# A helical minibinder against a bacterial ribonucleoside-diphosphate reductase

The target sequence is: MTRDRLPDTREAITFKTTIDGKRKVYLTVGFYPDGRIGEVFLKMDKQGKTSRGTLDCFAIAVSWLLQEGVDAREIVDKFKYQRFEPEGRTTDKEITEDGTERPMVVTSPIDWAMKKIEQILDRGKSG

The starting binder, 65 residues long, is: MDEEVKEVLLEFLEAMEEFYEATEEEEDGSYRRFLRLRARLYPLLPGLSHEEVFAFIDYYIEVVR

Co-folded model of the target and the binder:
């Protein structure tokens, strides 16, 4: 096993959204010193007991894959568009091809997380 | 899929169903069982191929669906 662990102190970004006006979801992305994504944490607010902690194992497994050197874009491509509740219009925004801003619509909290990670990856390529 | 991975996933699915079905009074107990099963997941990951980890995520997604 060739796990590349993150340092104890690292930069991170936390994103928050609300899906379908009901469920708050938080994504924290941690970075290696060189700017690669090395871990994710994913939480949904305790709105109803079914959502607490349910995303933890996804985030653990994804973080393991990232630390094993799996390409973050491969993970995004595999899990983007997964469909399960909550789904719908979010409080996030995206820019369409013609430059207009619109609400991001997601098919699940995982779809939202993958789309946010994709945005990070796309920005890093151009930066 | 490896038999050990299947056992972990089955126990994880059971814990998640128990957590989903818990009353407000039962919630902390079922959540603590879920956390203990999550902690068992970490030691198993080094023994899995990347494909098996992807398969675990697929099963996890089916549970939350």
């Amino acid at each position: 096993m060739t796990r590349d662990r993150l340092p104890d102190t690292r930069e991170a970004i936390t994103f928050k959204t609300t899906i379908d006006g009901k469920r708050k979801v938080y994504l924290t992305v941690g970075f290696y010193p060189d700017g690669r994504i090395g871990e994710v944490f994913l939480k949904m607010d305790k709105q109803g007991k079914t959502s607490r902690g349910t995303l933890d194992c996804f985030a653990i497994a994804v973080s393991w894959l990232l630390q094993e050197g799996v390409d973050a874009r491969e993970i995004v491509d595999k899990f983007k568009y997964q469909r399960f509740e909550p789904e719908g219009r979010t409080t996030d925004k995206e820019i369409t091809e013609d430059g207009t801003e619109r609400p991001m619509v997601v098919t699940s909290p995982i779809d939202w997380a993958m789309k946010k990670i994709e945005q990070i990856l796309d920005r890093g390529k151009s930066g | 899929m490896d038999e050990e991975v299947k056992e972990v996933l089955l126990e994880f699915l059971e814990a998640m169903e128990e957590f989903y079905e818990a009353t407000e009074e039962e919630e902390d107990g079922s959540y603590r069982r879920f956390l203990r099963l999550r902690a068992r997941l970490y030691p198993l990951l080094p023994g899995l191929s990347h494909e098996e980890v992807f398969a675990f995520i697929d099963y996890y997604i089916e549970v939350v669906r």

The binder has three helices. Helix 3 lays F54, I57 and I61 against a largely hydrophobic target surface that includes F58, L65, F79 and F84. Helix 2 runs past target D56, I60 and W64, while helix 1 reaches target K49, T50 and C57.

All structures and binding changes here are computed predictions, not experimental observations. Each design is compared with the template, the best design up to that point.

## E24T, Y31F and L45R

Together, E24T, Y31F and L45R are predicted to impair binding. In the template, binder E24 has no lasting contact, Y31 meets target R52, and L45 rests on target W64. Putting a charge in place of that leucine may be costly, but the design has no reliable pose and the cause is unresolved.

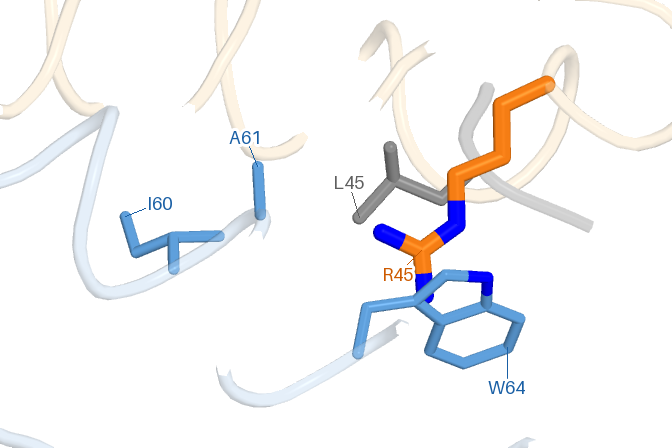
L45R overlaid on the template's pose, with the old side chain gray, the new one orange, and target I60, A61 and W64 blue. Only one of the repeated predictions is pictured each time, with dashes for its possible hydrogen bonds; the description keeps to bonds found in a majority of the models.

## R38Q

R38Q underperforms in silico. Binder R38, in helix 2, lies against target I60 and forms a salt bridge with target D56. Neutral glutamine cannot supply that charge pairing, which may explain why no convincing pose emerges.

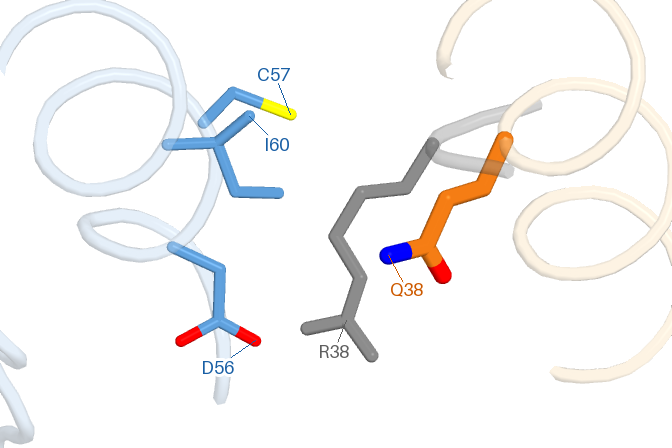
R38Q overlaid on the template's pose, near target D56, C57 and I60.

## M16N, F19Y and H50M

The combination of M16N, F19Y and H50M is predicted to be harmful. Binder M16 and F19 contribute little direct contact, whereas H50 meets target L65, E68 and V70. The design's placement is uncertain, and no single mutation can be blamed.

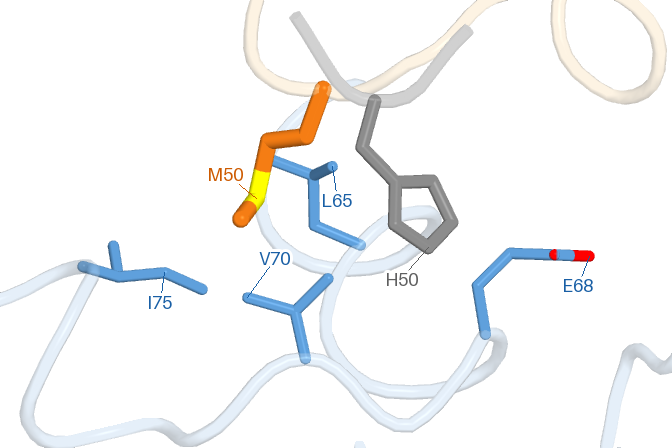
H50M overlaid on the template's pose, beside target L65, E68, V70 and I75.

## R38K, V53L and F54I

A design carrying R38K, V53L and F54I also underperforms in silico. Lysine keeps the charge that faces target D56, while the helix 3 mutations reshape side chains that meet target A61, L65 and F79. Each is chemically modest, yet together they leave no dependable pose.

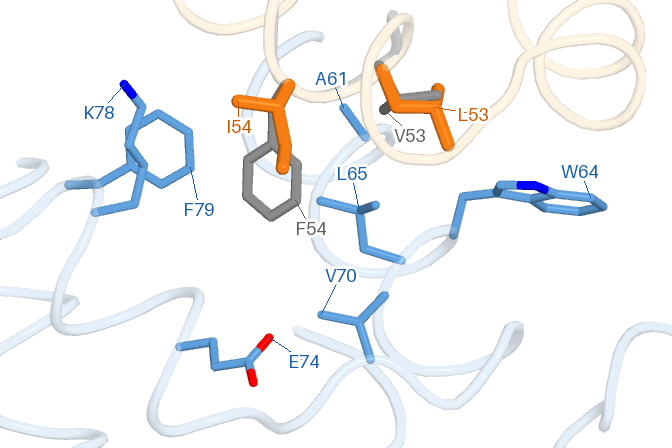
F54I and V53L with target A61, W64, L65, K78 and F79.

## M16F

M16F is predicted to impair binding. The template's methionine, in helix 1, has no steady target partner, so lost contacts do not explain the result. A rigid ring might fit poorly here, but the pose is too uncertain to tell.

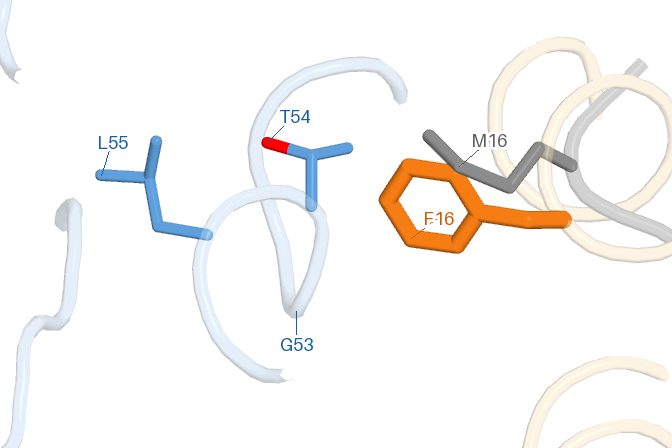
M16F overlaid on the template's pose, near target G53, T54 and L55.

## R38Y

R38Y is predicted to be harmful, and yields no trustworthy pose. Tyrosine could cover target I60 but, like glutamine, offers target D56 no positive charge. Lysine fared no better alongside other mutations, so arginine's reach and shape may matter too.

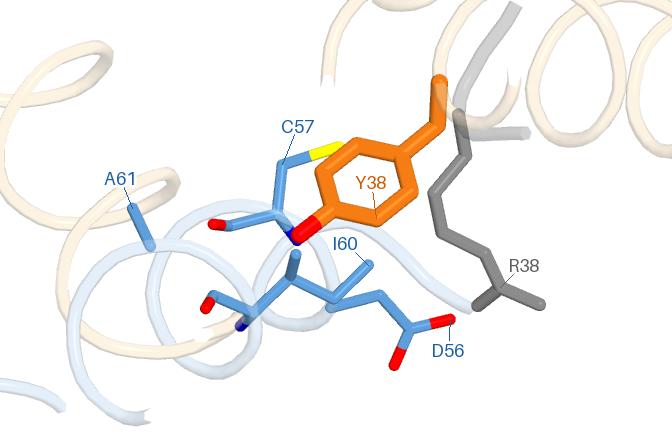
R38Y overlaid on the template's pose, beside target D56, I60 and A61.

## H50P

With H50P, the design underperforms in silico and cannot be placed reliably. Binder H50 sits near the start of helix 3, against target L65, E68 and V70. Proline removes its polar ring and constrains the backbone, either of which could weaken this end of the interface.

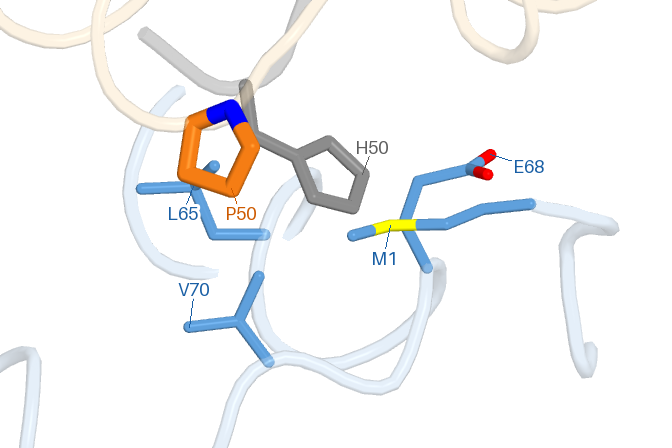
H50P with target L65, E68 and V70.

## H50F

H50F is predicted to impair binding, again without a settled pose. Phenylalanine keeps a ring but cannot hydrogen bond. Methionine and proline are also nonpolar, suggesting that histidine suits this boundary between hydrophobic target L65 and V70 and acidic target E68.

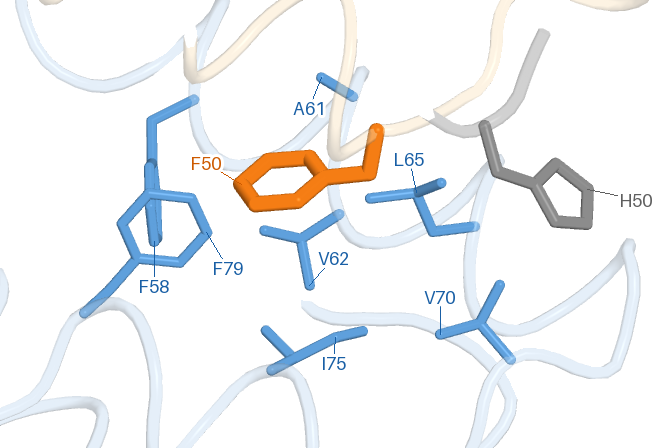
H50F overlaid on the template's pose, near target L65, V70, I75 and F79.

## Y42E, D58H and V64M

Y42E, D58H and V64M together are predicted to improve binding greatly. In helix 2, binder Y42 lay against target I60; E42 instead forms salt bridges with target R3 and R5, matching an acid to a basic loop. In helix 3, D58 only grazed target K78 and F79, whereas H58 sits against F79. Binder V64 met target T54 and F84, but M64 merely brushes T54 in this model.

Other contacts shift too. Binder Y20 leaves target T50 for G53 and a hydrogen bond to D56, and binder E25 pairs with target R52. Binder A22 loses its backbone bond to target K49, and binder F34 leaves target C57. The new charge pairs plausibly help, though no mutation is tested alone. All three carry forward as the new template.

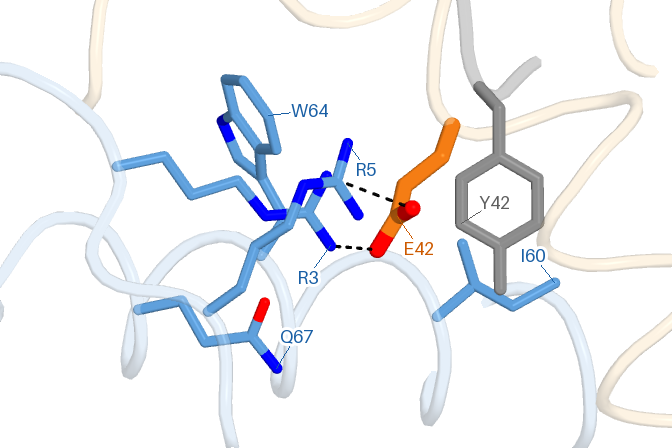
Y42E with target R3, R5, I60 and W64.

## F54I

On this template, F54I is predicted to be harmless, with no clear gain. The binder's phenylalanine spans target L65, V70, E74, I75, K78 and F79; isoleucine retains only K78 and F79. Binder H58 gains a hydrogen bond to the backbone of target K78, which may compensate. The template keeps F54.

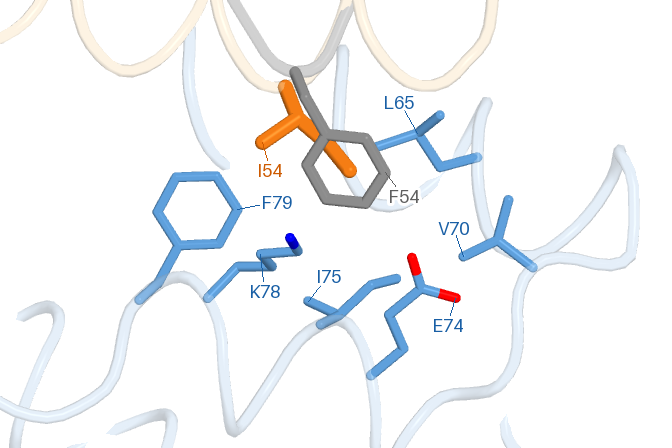
F54I with target L65, V70, I75, K78 and F79.

## F19Y, R38Q and I61L

Combining F19Y, R38Q and I61L is predicted to be harmful. Neither binder F19 nor Y19 holds a steady contact. Binder R38, now paired with target E39 despite lying near positive R10, loses that bridge as glutamine but still touches target I60. Binder L61 keeps target I110 and trades F84 for F58, F79 and Q82.

Binder Y31 also loses target E39 and F41, and the bridge from binder E25 to target R52 disappears. Losing these polar links may outweigh the added hydrophobic contact.

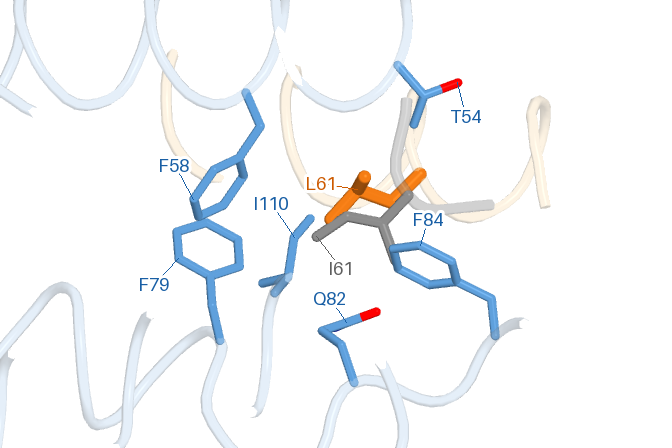
I61L with target F58, F79, Q82, F84 and I110.

## F19Y

Alone, F19Y underperforms in silico. Unlike the phenylalanine, binder Y19 engages target R52 and G53 and hydrogen bonds to D56, while binder L41 gains target C57. However, binder Y20, E25 and Y31 lose their links to target G53, R52 and E39, respectively. A new hydrogen bond apparently does not repay the disturbance around it.

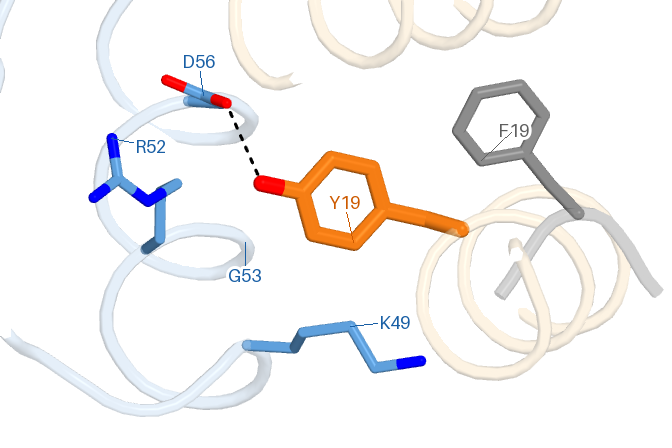
F19Y with target K49, R52, G53 and D56, the old binder overlaid on the new pose.

## M16V, Y20A and R65Q

M16V, Y20A and R65Q are jointly predicted to impair binding. Binder M16 rested on target G53, whereas valine only skims C57. Alanine at 20 touches target K49 but gives up the tyrosine's contacts with R52, G53 and D56. At the binder's C terminus, Q65 lies against target F84 without arginine's hydrogen bonds to Q82 and the R83 backbone. Salt bridges to target R5 and R52 also go, so the cost may be shared.

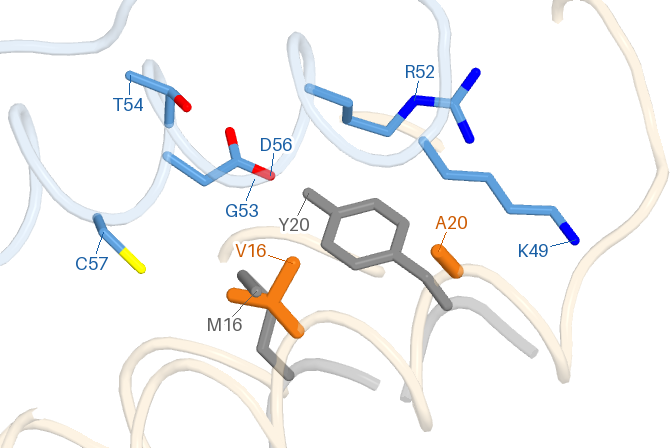
Y20A and M16V with target K49, R52, G53, D56 and C57.

## S30R, F34S and M64A

The design with S30R, F34S and M64A underperforms badly in silico. Binder S30 scarcely reached target F41, and R30 brings a positive charge near target K43. Binder F34 covered target F41, D56, A59 and I60, while serine holds none of them. Binder A64 still touches target T54. Repulsion and lost hydrophobic coverage are both plausible causes, and binder Y20, E25 and Y31 lose polar links as well.

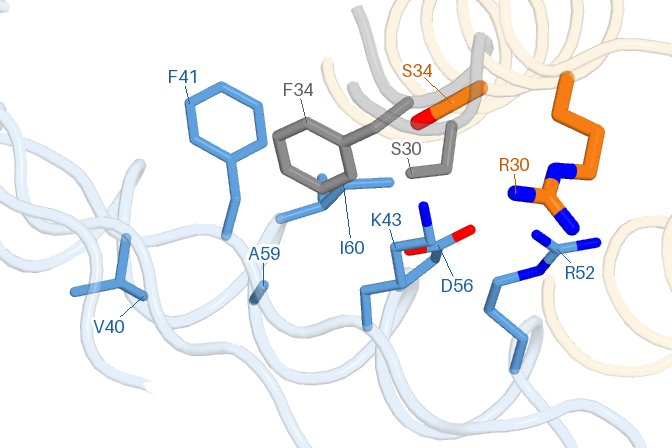
F34S and S30R with target F41, K43, D56, A59 and I60.

## L45F, Y60F and R65M

L45F, Y60F and R65M together are predicted to be very harmful, and no credible pose remains. The mutations enlarge the side chain against target A61 and W64, remove a hydroxyl near target T54 and C57, and drop the group that hydrogen bonds to target Q82 and R83. This design cannot separate their effects.

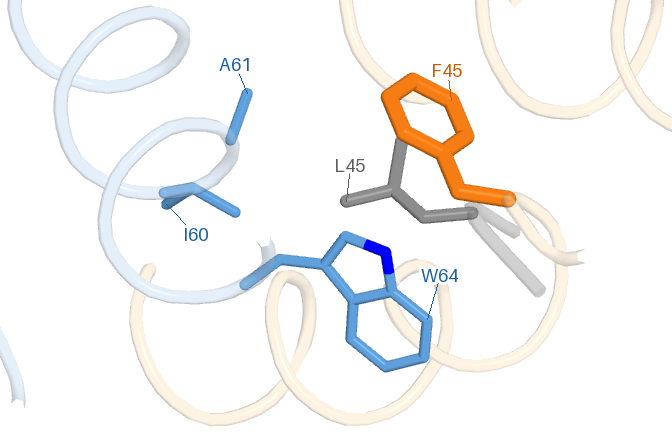
L45F overlaid on the template's pose, beside target I60, A61 and W64.

## Y60F

By itself, Y60F is predicted to improve binding. Binder Y60 touched target T54 and C57, and F60 keeps C57. Binder V53 and I57 gain target A61 and V62, respectively, and binder Y20 forms a backbone hydrogen bond with target K49.

The hydroxyl bonded to the target backbone in the starting design but no longer does in the template, so removing it may spare the cost of burying an unpaired polar group. The preceding loss therefore probably involves L45F or R65M. Y60F joins the template.

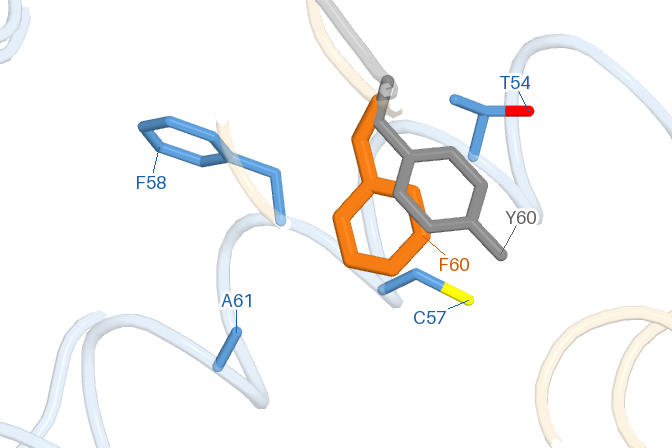
Y60F with target T54, C57, F58 and A61.

## Y31G

Y31G is predicted to impair binding severely. Binder Y31 lies against target F41 and hydrogen bonds to R10 and E39; glycine does neither and may also loosen helix 2. Binder E25, S30 and F34 lose target R52, K43 and A59, respectively, and new helix 3 contacts with target T54 and I110 apparently do not compensate.

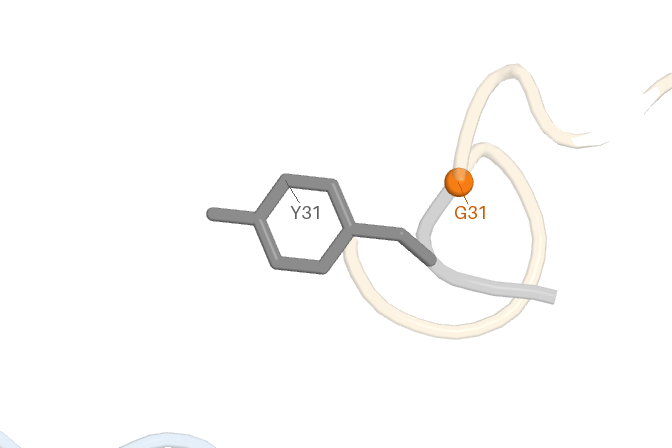
Y31G, with the old binder overlaid on the new pose and no target residue close enough to draw.

## The final design and what the target asks of a binder

The best design carries Y42E, D58H, Y60F and V64M, and far outperforms the start in silico, with a confidently modelled interface.

Its sequence is: MDEEVKEVLLEFLEAMEEFYEATEEEEDGSYRRFLRLRARLEPLLPGLSHEEVFAFIHYFIEVMR

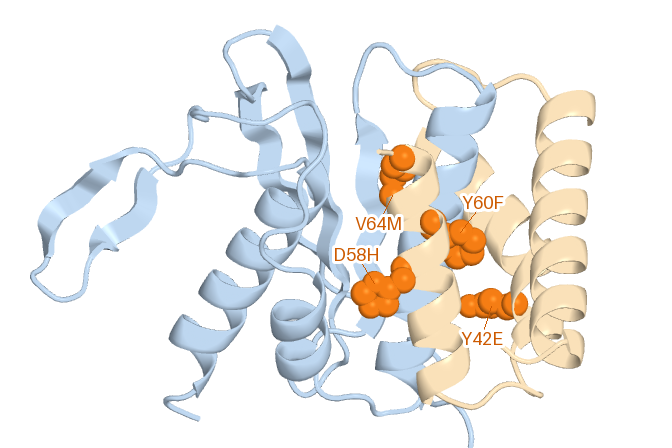
The final complex, with the target pale blue, the binder pale orange, and side chains that differ from the start as orange spheres.

The predictions favor a hydrophobic helix 3, with binder I57, I61 and M64 against the target surface around F58, F79 and F84, and phenylalanine rather than tyrosine at 60, beside target C57. Position 54 tolerates either phenylalanine or isoleucine. On helix 2, they favor Y31 and F34 over target F41, and leucine at 45 against target W64.

Around this core, the favored side chains match polar partners on the target: binder Y20 with D56, E25 with R52, Y31 with R10 and E39, R38 with E39, E42 with R3 and R5, H50 with E68, and R65 with Q82. Support is most direct for Y31, R38, H50 and F60, where single mutations were compared; the rest relies on combined mutations or modelled contacts.

The predictions argue against stripping the aromatic side chains from helix 2, placing positive charge near target K43, making position 50 nonpolar, or introducing phenylalanine at 16 or tyrosine at 19.